A nanobody against a bacterial YlxR domain-containing protein

A proline, its ring offering a small nonpolar surface, sits in a helix at the site studied here on a bacterial YlxR domain-containing protein. A script edited a 117-residue nanobody against this target, and each candidate was built on and compared with the incumbent, the best design up to then. All structures and binding outcomes were computed, and none came from an assay.

Target sequence: MSRKHVPIRFCVGCGKRSPKQELIRIRVDAKGSLVVGEQGEGRGAYLHNDPSCWEAFGARKGLVRSLRRSVERDVRQALVRKLAGTAKQD

Starting nanobody: EVQLVESGGGLVQTGGSLRLSCTASGSLLDFSLMGWYRQVPGTQYELVAGIFTSGSTLYEDSVKGRFTISRDNAKNTLYLQMNSLKPEDTGMYYCAGELKGSFVYSWGQGTQVTVSS

Computed backbone of the complex, before any changes:
């Protein structure tokens, strides 16, 4: 596989840099909720698919720099519940 | 490797309470996330309540305020206190968790909770 360029992103949970393909992309939908997916325009934030990173992200509130918006703790916690539930459906 | 055994399920009237227990064959601290999942027949599992290694908890909106997850790390036992039970809470409840540093989940065999009107 060609590796001419591998985009690097920060995980919004742990703050470490990783290749983008090792992260899940999250974004804010029209209702102000956080959703997982590569689809959709606008800024994305990136997060390891790792419960410790989910926990760290969900415990904070306020500005998410990569999204350029404040995201309240309850909105973050809703995402964490979705990730925890989805991880059980393989 | 790690075995999880649930107990405490049963038949209870609406408004009643049950306490589920899940005993692990190893340390609960080996899990990055543990929780209780329930299954409505014909669907996938849904997370009811979870607890991270740190002790931080999370709850499904429909059970928030009625259910409490807790653990006793010395006894390697996870609990779910279920109060103000409703017929909608009826289902098979599973204790499960993801081992640290892996995507491998350990699951119990489940315990049935039935809430009658």
């Amino acid at each position: 596989m060609s590796r001419k360029h591998v985009p690097i992103r920060f995980c919004v949970g742990c703050g470490k840099r990783s290749p983008k393909q090792e992260l899940i992309r999250i974004r804010v939908d029209a209702k102000g909720s956080l959703v997982v997916g590569e689809q959709g325009e606008g800024r994305g934030a990136y997060l390891h698919n790792d419960p410790s990173c989910w926990e760290a992200f969900g415990a904070r509130k306020g500005l998410v720099r990569s999204l350029r918006r404040s995201v309240e703790r309850d909105v973050r916690q809703a995402l964490v519940r979705k990730l925890a539930g989805t991880a059980k459906q393989d | 490797e790690v075995q999880l055994v649930e107990s405490g399920g049963g038949l209870v009237q609406t408004g009643g309470s049950l306490r589920l227990s899940c005993t692990a064959s190893g340390s609960l601290l080996d899990f990055s996330l543990m929780g209780w999942y329930r299954q409505v027949p014909g669907t996938q599992y849904e997370l009811v309540a979870g607890i991270f290694t740190s002790g931080s908890t999370l709850y499904e909106d429909s059970v928030k305020g009625r259910f409490t997850i807790s653990r006793d790390n010395a006894k390697n036992t996870l609990y779910l206190q279920m109060n103000s039970l409703k017929p909608e809470d009826t289902g098979m409840y599973y204790c499960a968790g993801e081992l640290k540093g892996s995507f491998v989940y350990s699951w119990g065999q489940g315990t049935q909770v039935t809430v009658s009107s």

Numbering is sequential along each chain and follows no antibody scheme. In the starting model, binder residues from all three CDR loops lay against target Pro51. The binder's CDR2 also reached the helical target residues Glu55 and Arg81, while its CDR3 and framework met a target loop at Ala87 and Lys88.

Candidate 1 had glycine in place of Ser32 in CDR1 and glutamate in place of Leu58 in CDR2. The serine had rested on target Pro51 and the leucine on target Arg81. The predicted outcome, relative to the starting design, was a large loss. No reliable pose emerged. Glutamate might have paired with the arginine, but it also removed a nonpolar surface, and glycine may have loosened CDR1. Neither edit could be blamed alone.

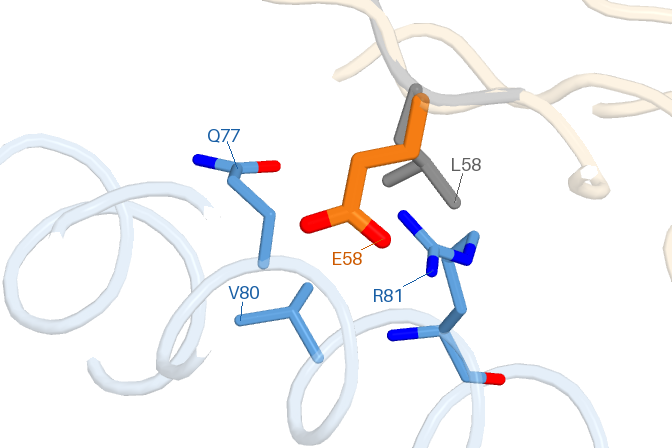
Glutamate in place of Leu58, laid onto the earlier pose near target Gln77, Val80 and Arg81, with the old side chain gray, the new one orange and target residues blue. The close-ups each come from a single predicted structure, whose polar contacts are dashed; the description keeps to bonds found in a majority of the models.

Candidate 2 had alanine in place of Tyr59 in CDR2, whose backbone had hydrogen-bonded to target Arg81, and tryptophan in place of Glu98 in CDR3, which had lain against target Pro51. It was expected to surpass the starting design in binding and became the incumbent. Binder Ala59 only grazed the arginine, and Trp98 settled on target Ala87. An indole may have suited this fairly nonpolar surface better than a carboxylate, though the pair alone could not establish that.

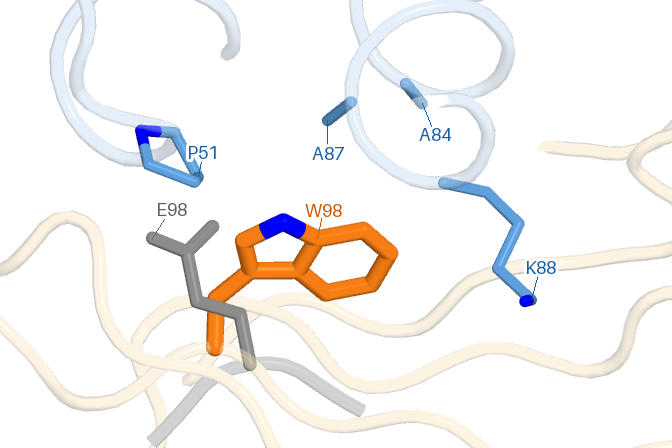
Tryptophan in place of Glu98, with target Pro51, Ala84, Ala87 and Lys88.

Candidate 3 had serine in place of Tyr105 in CDR3, which in the incumbent hydrogen-bonded to the backbone of target Ala87. Our model estimated that binding was essentially unchanged, and the incumbent stayed. The serine hardly reached the alanine, suggesting that the tyrosine's bond had been worth little.

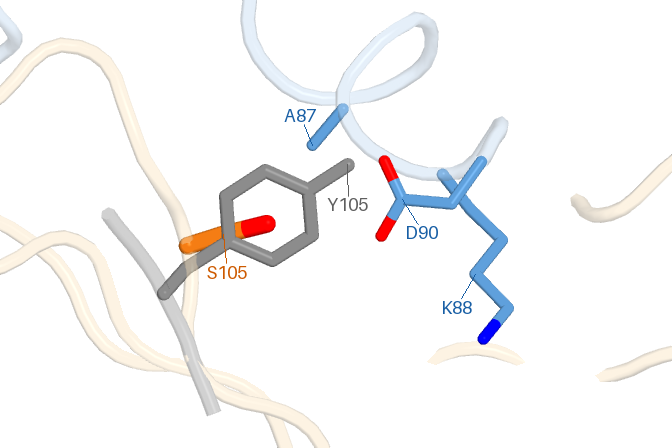
Serine in place of Tyr105, with target Ala87, Lys88 and Asp90.

Candidate 4 had histidine in place of Phe52, a CDR2 residue packed against target Pro51, Glu55 and Val80. With this edit, the target was predicted to be engaged far worse than by the incumbent. The complex could not be placed with confidence. Histidine is smaller and more polar than phenylalanine, and probably made a poor cover for the proline and valine.

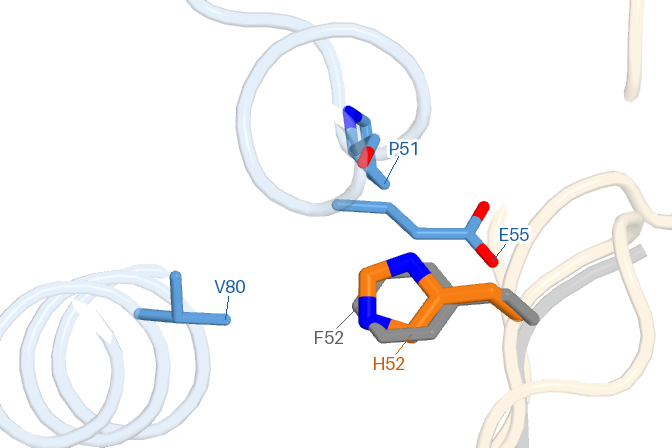
Histidine in place of Phe52, laid onto the earlier pose beside target Pro51, Glu55 and Val80.

Candidate 5 restored tyrosine in place of Ala59, which had only brushed target Arg81. Predicted binding held steady, and the alanine was retained. The tyrosine made equally little contact, although binder Tyr45 now lay against target Gln89. Since this reversal cost nothing apparent, the gain in candidate 2 most likely came from Trp98.

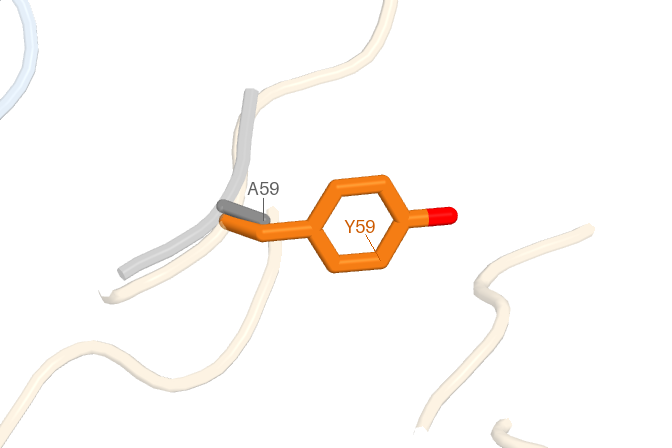
Tyrosine in place of Ala59, with no target residue close enough to be drawn.

Candidate 6 had arginine in place of Ser56 in CDR2 and asparagine in place of Tyr105. The old residues had hydrogen-bonded to target Glu55 and the target Ala87 backbone, respectively. The computed outcome against the incumbent was a wash, and neither edit was kept. The arginine lay along Glu55 and formed a salt bridge with it, while the asparagine scarcely met Ala87. An exposed salt bridge often gains little over solvation by water, though the edits could also have offset each other.

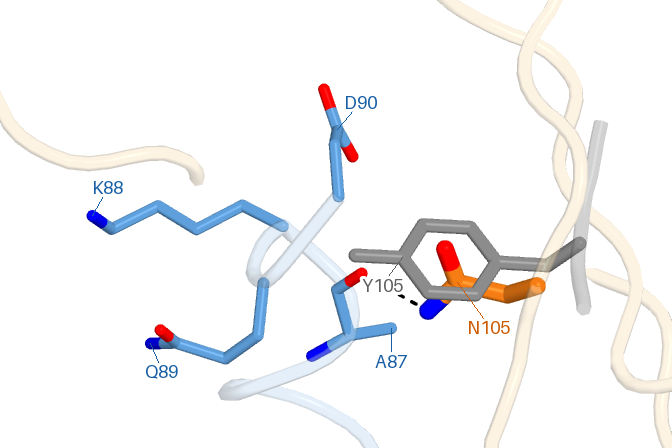
Asparagine in place of Tyr105, with target Ala87, Lys88, Gln89 and Asp90.

Candidate 7 had lysine in place of Ser56, the hydrogen-bond partner of target Glu55. It was expected to roughly equal the incumbent in binding and was set aside. The lysine leaned on the glutamate without a salt bridge, and binder Tyr45 picked up target Gln89. As in candidate 6, positive charge here brought no evident benefit.

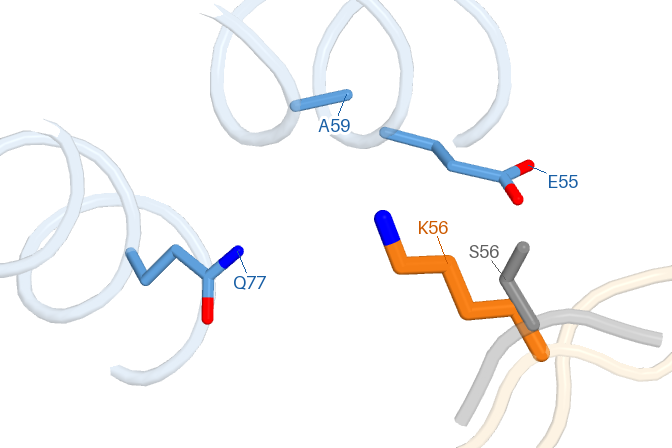
Lysine in place of Ser56, with target Glu55, Ala59 and Gln77.

Candidate 8 had glycine in place of Ser54, another CDR2 residue hydrogen-bonded to target Glu55. Our model estimated no real change in binding, so the serine stayed. The backbones of binder Gly54 and Ser56 now bonded to the glutamate, plausibly replacing the missing hydroxyl. Binder Phe52 also reached target Trp54, while binder Phe103 left target Asn49.

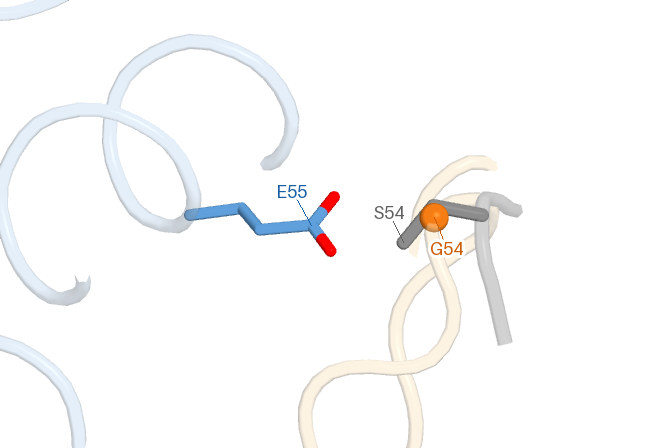
Glycine in place of Ser54, with target Glu55.

Candidate 9 had leucine in place of Phe52, the ring covering target Pro51, Glu55 and Val80. Modelled engagement of the target was far worse than with the incumbent, and no dependable pose was found. Leucine is nonpolar, so polarity alone was unlikely to explain the histidine result. The size and flat face of the phenyl ring seemed to matter too.

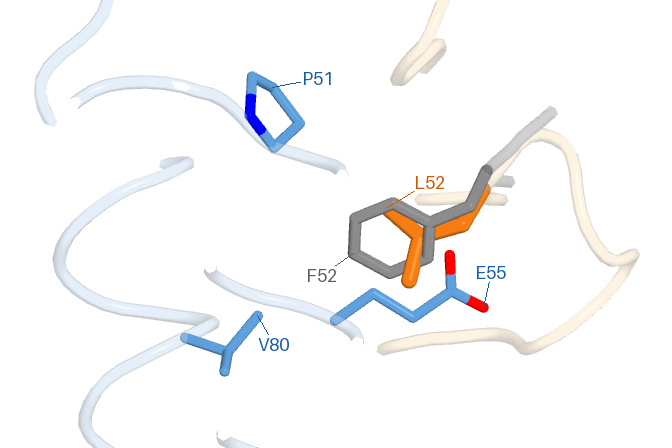
Leucine in place of Phe52, with target Pro51, Glu55 and Val80.

Candidate 10 had methionine in place of Ser32 and isoleucine in place of Trp98, which had touched target Pro51 and Ala87, respectively. Predicted binding stayed level, and the incumbent remained. Both new side chains met Pro51, and the isoleucine also reached target Trp54. Binder Phe103 moved from target Asn49 to the proline, binder Leu33 lost the proline, and binder Tyr45 lost target Lys88. The nonpolar contacts appeared to have been redistributed without net gain.

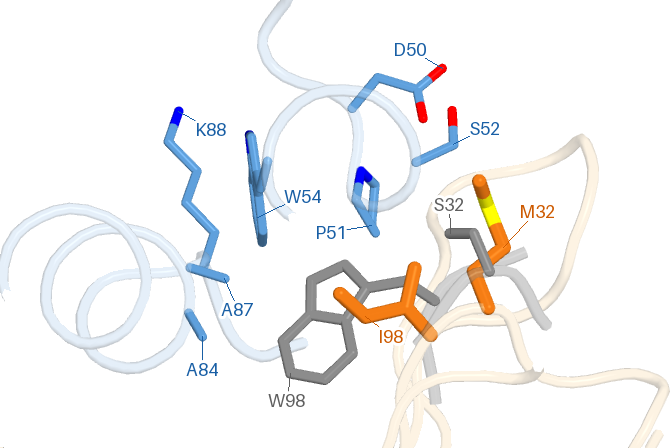
Isoleucine in place of Trp98 and methionine in place of Ser32, with target residues including Pro51, Trp54 and Ala87.

Candidate 11 had tyrosine in place of Leu99 and serine in place of Phe103, both in CDR3. The leucine had made no lasting target contact, and the phenylalanine had rested on target Asn49. The predicted outcome was neither gain nor loss, and the edits were dropped. The tyrosine stayed clear of the target and the serine only skimmed Asn49, so the ring's contact there was probably dispensable.

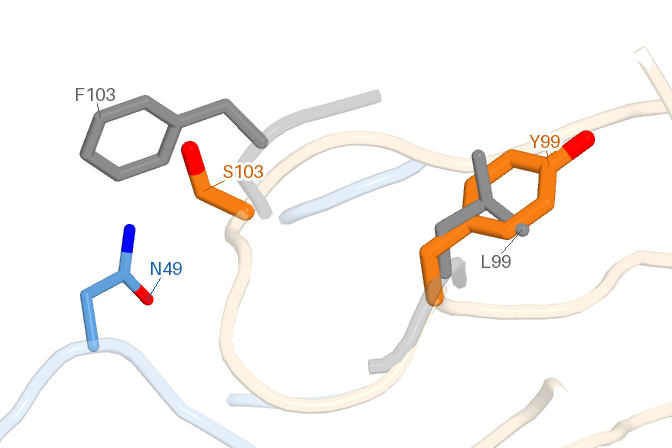
Serine in place of Phe103 and tyrosine in place of Leu99, with target Asn49.

Candidate 12 had lysine in place of Leu58, which had packed against target Arg81. It was expected to fall far short of the incumbent in binding, and its pose was uncertain. Repulsion from the arginine was one possible cause. However, candidate 1 had also fared badly with the opposite charge here, albeit alongside another edit, so loss of the leucine's nonpolar packing fitted both results better.

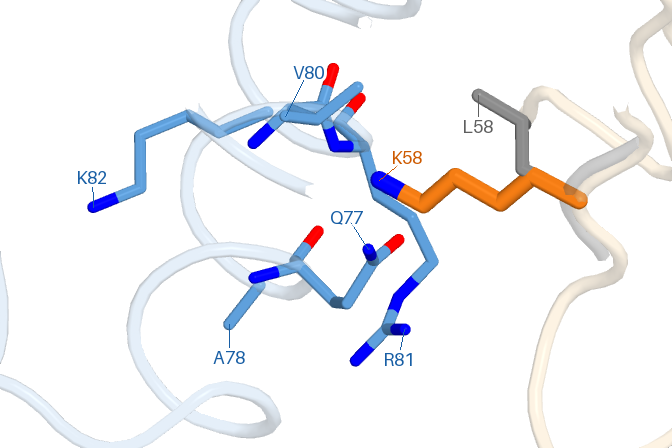
Lysine in place of Leu58, laid onto the earlier pose near target Val80, Arg81 and Lys82.

Candidate 13 had tryptophan in place of Tyr105, which had hydrogen-bonded to the target Ala87 backbone. Our model estimated that this boosted binding, and it became the incumbent. The indole lay on Ala87, joined by binder framework residues Tyr37 and Trp107. Binder Trp98 left that alanine, and binder Phe103 left target Asn49. With serine, asparagine and tyrosine all about equal here, the gain likely came from broader nonpolar cover of the alanine.

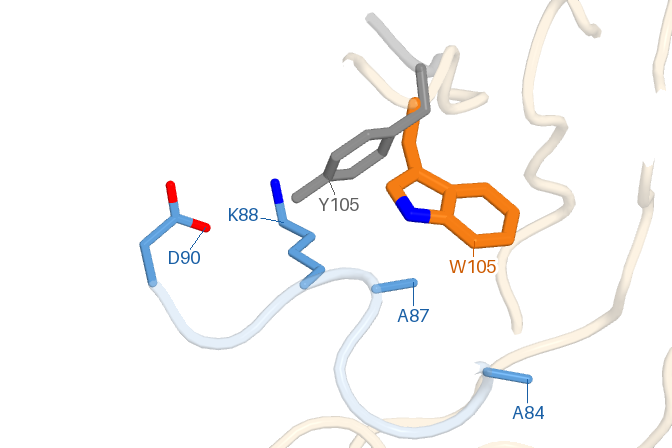
Tryptophan in place of Tyr105, with target Ala84, Ala87, Lys88 and Asp90.

Candidate 14 put histidine in place of Phe52 on the new incumbent, where the ring still met target Pro51, Glu55 and Val80. The target was predicted to be engaged far less well, again without a trustworthy pose. The gain at binder position 105 apparently could not make up for a smaller, polar ring here.

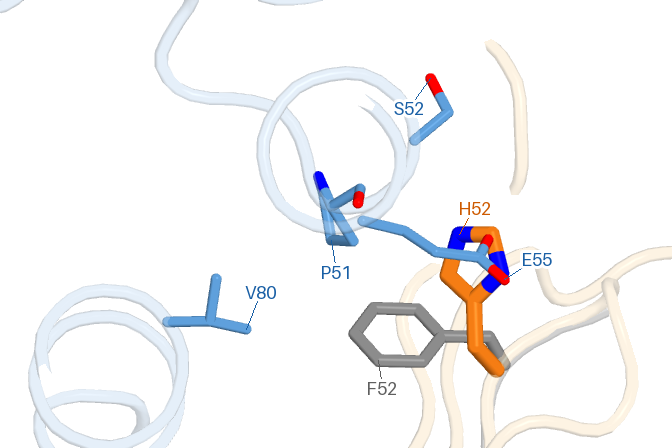
Histidine in place of Phe52, laid onto the earlier pose near target Pro51, Ser52, Glu55 and Val80.

Candidate 15 had aspartate in place of Ser32, which had touched target Pro51, and tyrosine in place of Ser56, which had bonded to target Glu55. Predicted binding was lower than the incumbent's. The aspartate kept the proline contact but sat close to target Asp50, and the tyrosine bonded to target Gln77 instead of Glu55. Repulsion between the acids was a plausible cause, though the edits were not separated.

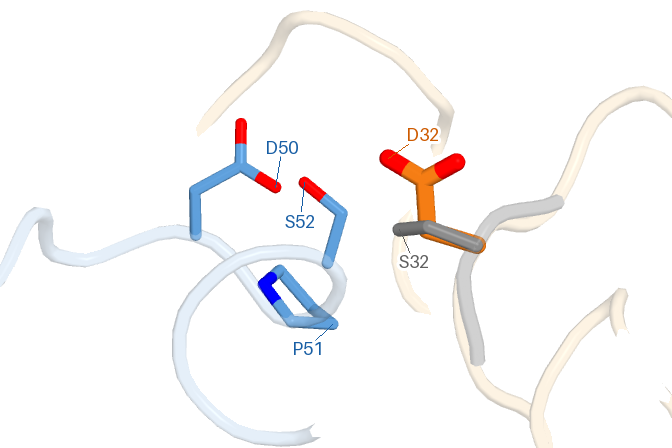
Aspartate in place of Ser32, with target Asp50, Pro51 and Ser52.

Candidate 16 had tyrosine in place of Ser32, next to target Pro51. The computed binding outcome against the incumbent was a loss. The tyrosine still touched the proline, but binder Trp98 lost a contact with target Asn49. Flexible methionine had been tolerated here in candidate 10, so a rigid ring may have crowded its neighbors in a way that a long chain did not.

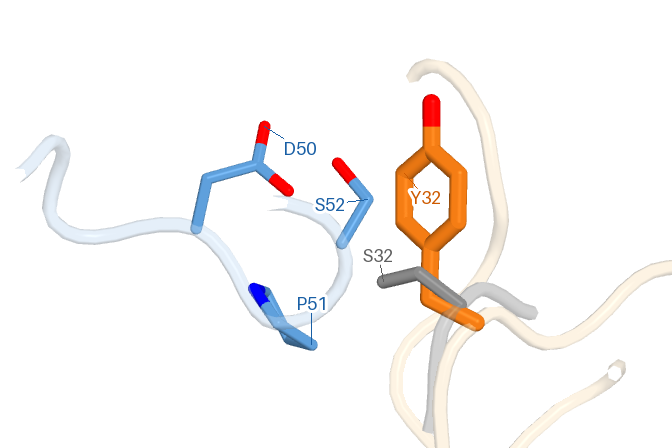
Tyrosine in place of Ser32, with target Asp50, Pro51 and Ser52.

Candidate 17 had arginine in place of Trp98, which by then lay against target Asn49, Pro51 and Trp54. It was expected to surpass the incumbent in binding by a wide margin, and it took over. The arginine kept the proline contact and hydrogen-bonded to both the side chain and backbone of Asn49. Binder Leu33 gained target Ala84, and binder Phe103 returned to Asn49. Arginine probably suited this spot because its stem could pack as tryptophan and isoleucine had, while its tip donated hydrogen bonds that the original glutamate could not.

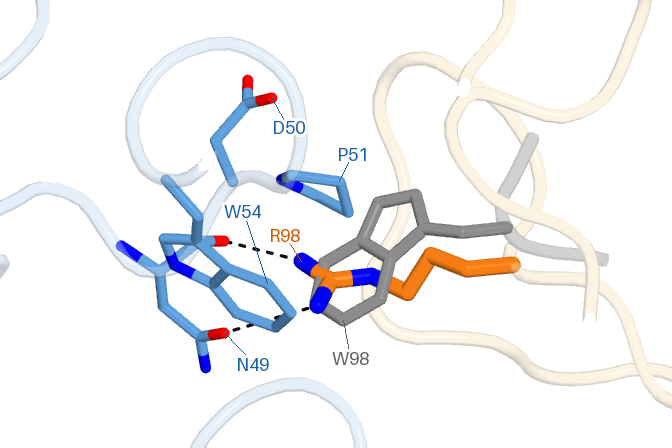
Arginine in place of Trp98, with target Asn49, Asp50, Pro51 and Trp54.

Candidate 18 had leucine in place of Thr53, a CDR2 residue with no persistent target contact. Our model estimated that binding stayed about the same, and the threonine was kept. The leucine did not engage the target either, consistent with a position outside the interface.

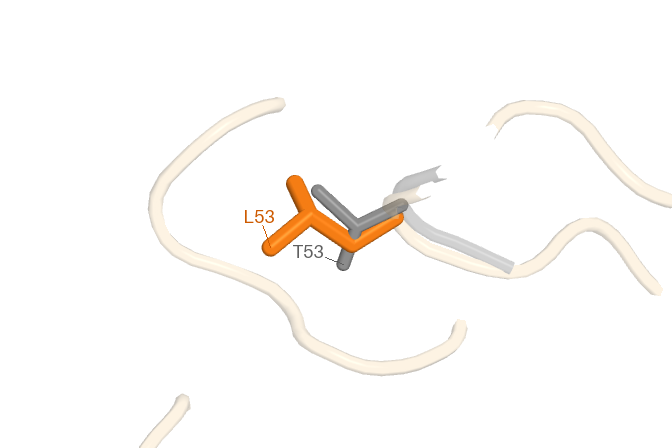
Leucine in place of Thr53, with no target residue close enough to be drawn.

Candidate 19 put leucine in place of Phe52, still seated on target Pro51, Glu55 and Val80, in the design carrying Arg98. Modelled engagement was worse than with the incumbent. This time a pose held, with the leucine on Pro51 and Glu55 but short of Val80, which binder Leu58 picked up. Binder Leu33 lost target Trp54, and binder Leu47 lost target Arg81. The improved contacts elsewhere may have cushioned the loss, but leucine still seemed too small to span the patch.

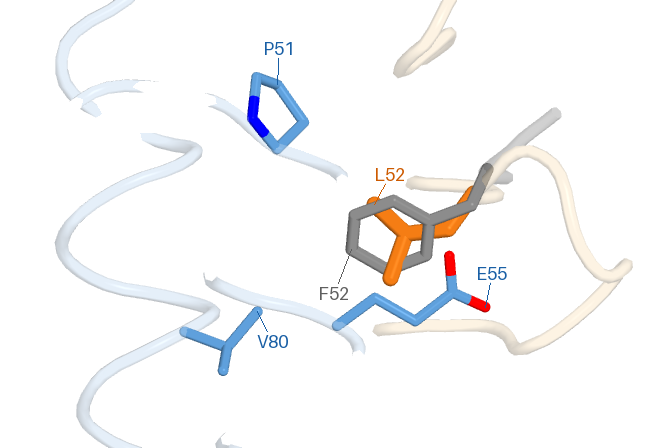
Leucine in place of Phe52, with target Pro51, Glu55 and Val80.

The best design overall was candidate 17, with alanine in place of Tyr59, arginine in place of Glu98 and tryptophan in place of Tyr105. It was predicted to bind far better than the starting nanobody, with a confidently modelled interface.

Final nanobody: EVQLVESGGGLVQTGGSLRLSCTASGSLLDFSLMGWYRQVPGTQYELVAGIFTSGSTLAEDSVKGRFTISRDNAKNTLYLQMNSLKPEDTGMYYCAGRLKGSFVWSWGQGTQVTVSS

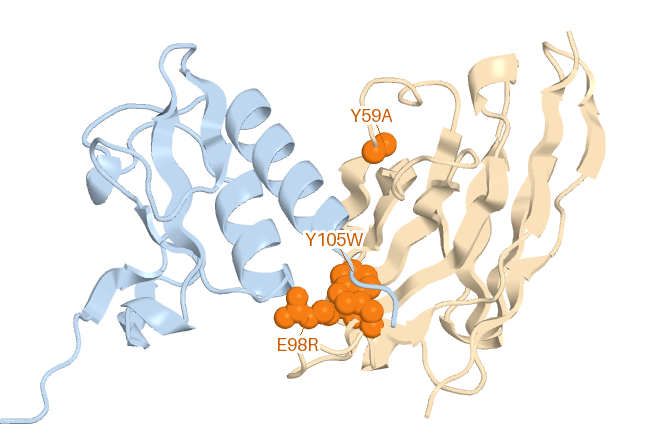
The final complex, with the target pale blue, the binder pale orange and the side chains that differ from the start as orange spheres.

The predictions favored a binder that covered the target's nonpolar patches and added hydrogen bonds beside them. Phenylalanine at binder position 52 spanned target Pro51, Glu55 and Val80, and leucine was preferred at 58, near target Arg81. Arginine at 98 joined packing on Pro51 to hydrogen bonding with target Asn49, and tryptophan at 105 covered target Ala87. Serine sufficed at binder position 32, and at 54 and 56 beside target Glu55. Binder positions 53, 59, 99 and 103 tolerated the edits tried. Framework contacts, including those of binder Tyr37 with target Ala84, binder Asp61 with target Arg81 and binder Trp107 with the target loop, were present but untested.

The predictions argued against a smaller or more polar residue at binder position 52, against lysine at 58 and against tyrosine at 32. Glutamate at 58 and glycine or aspartate at 32 were also suspect, although each was tried only alongside another edit.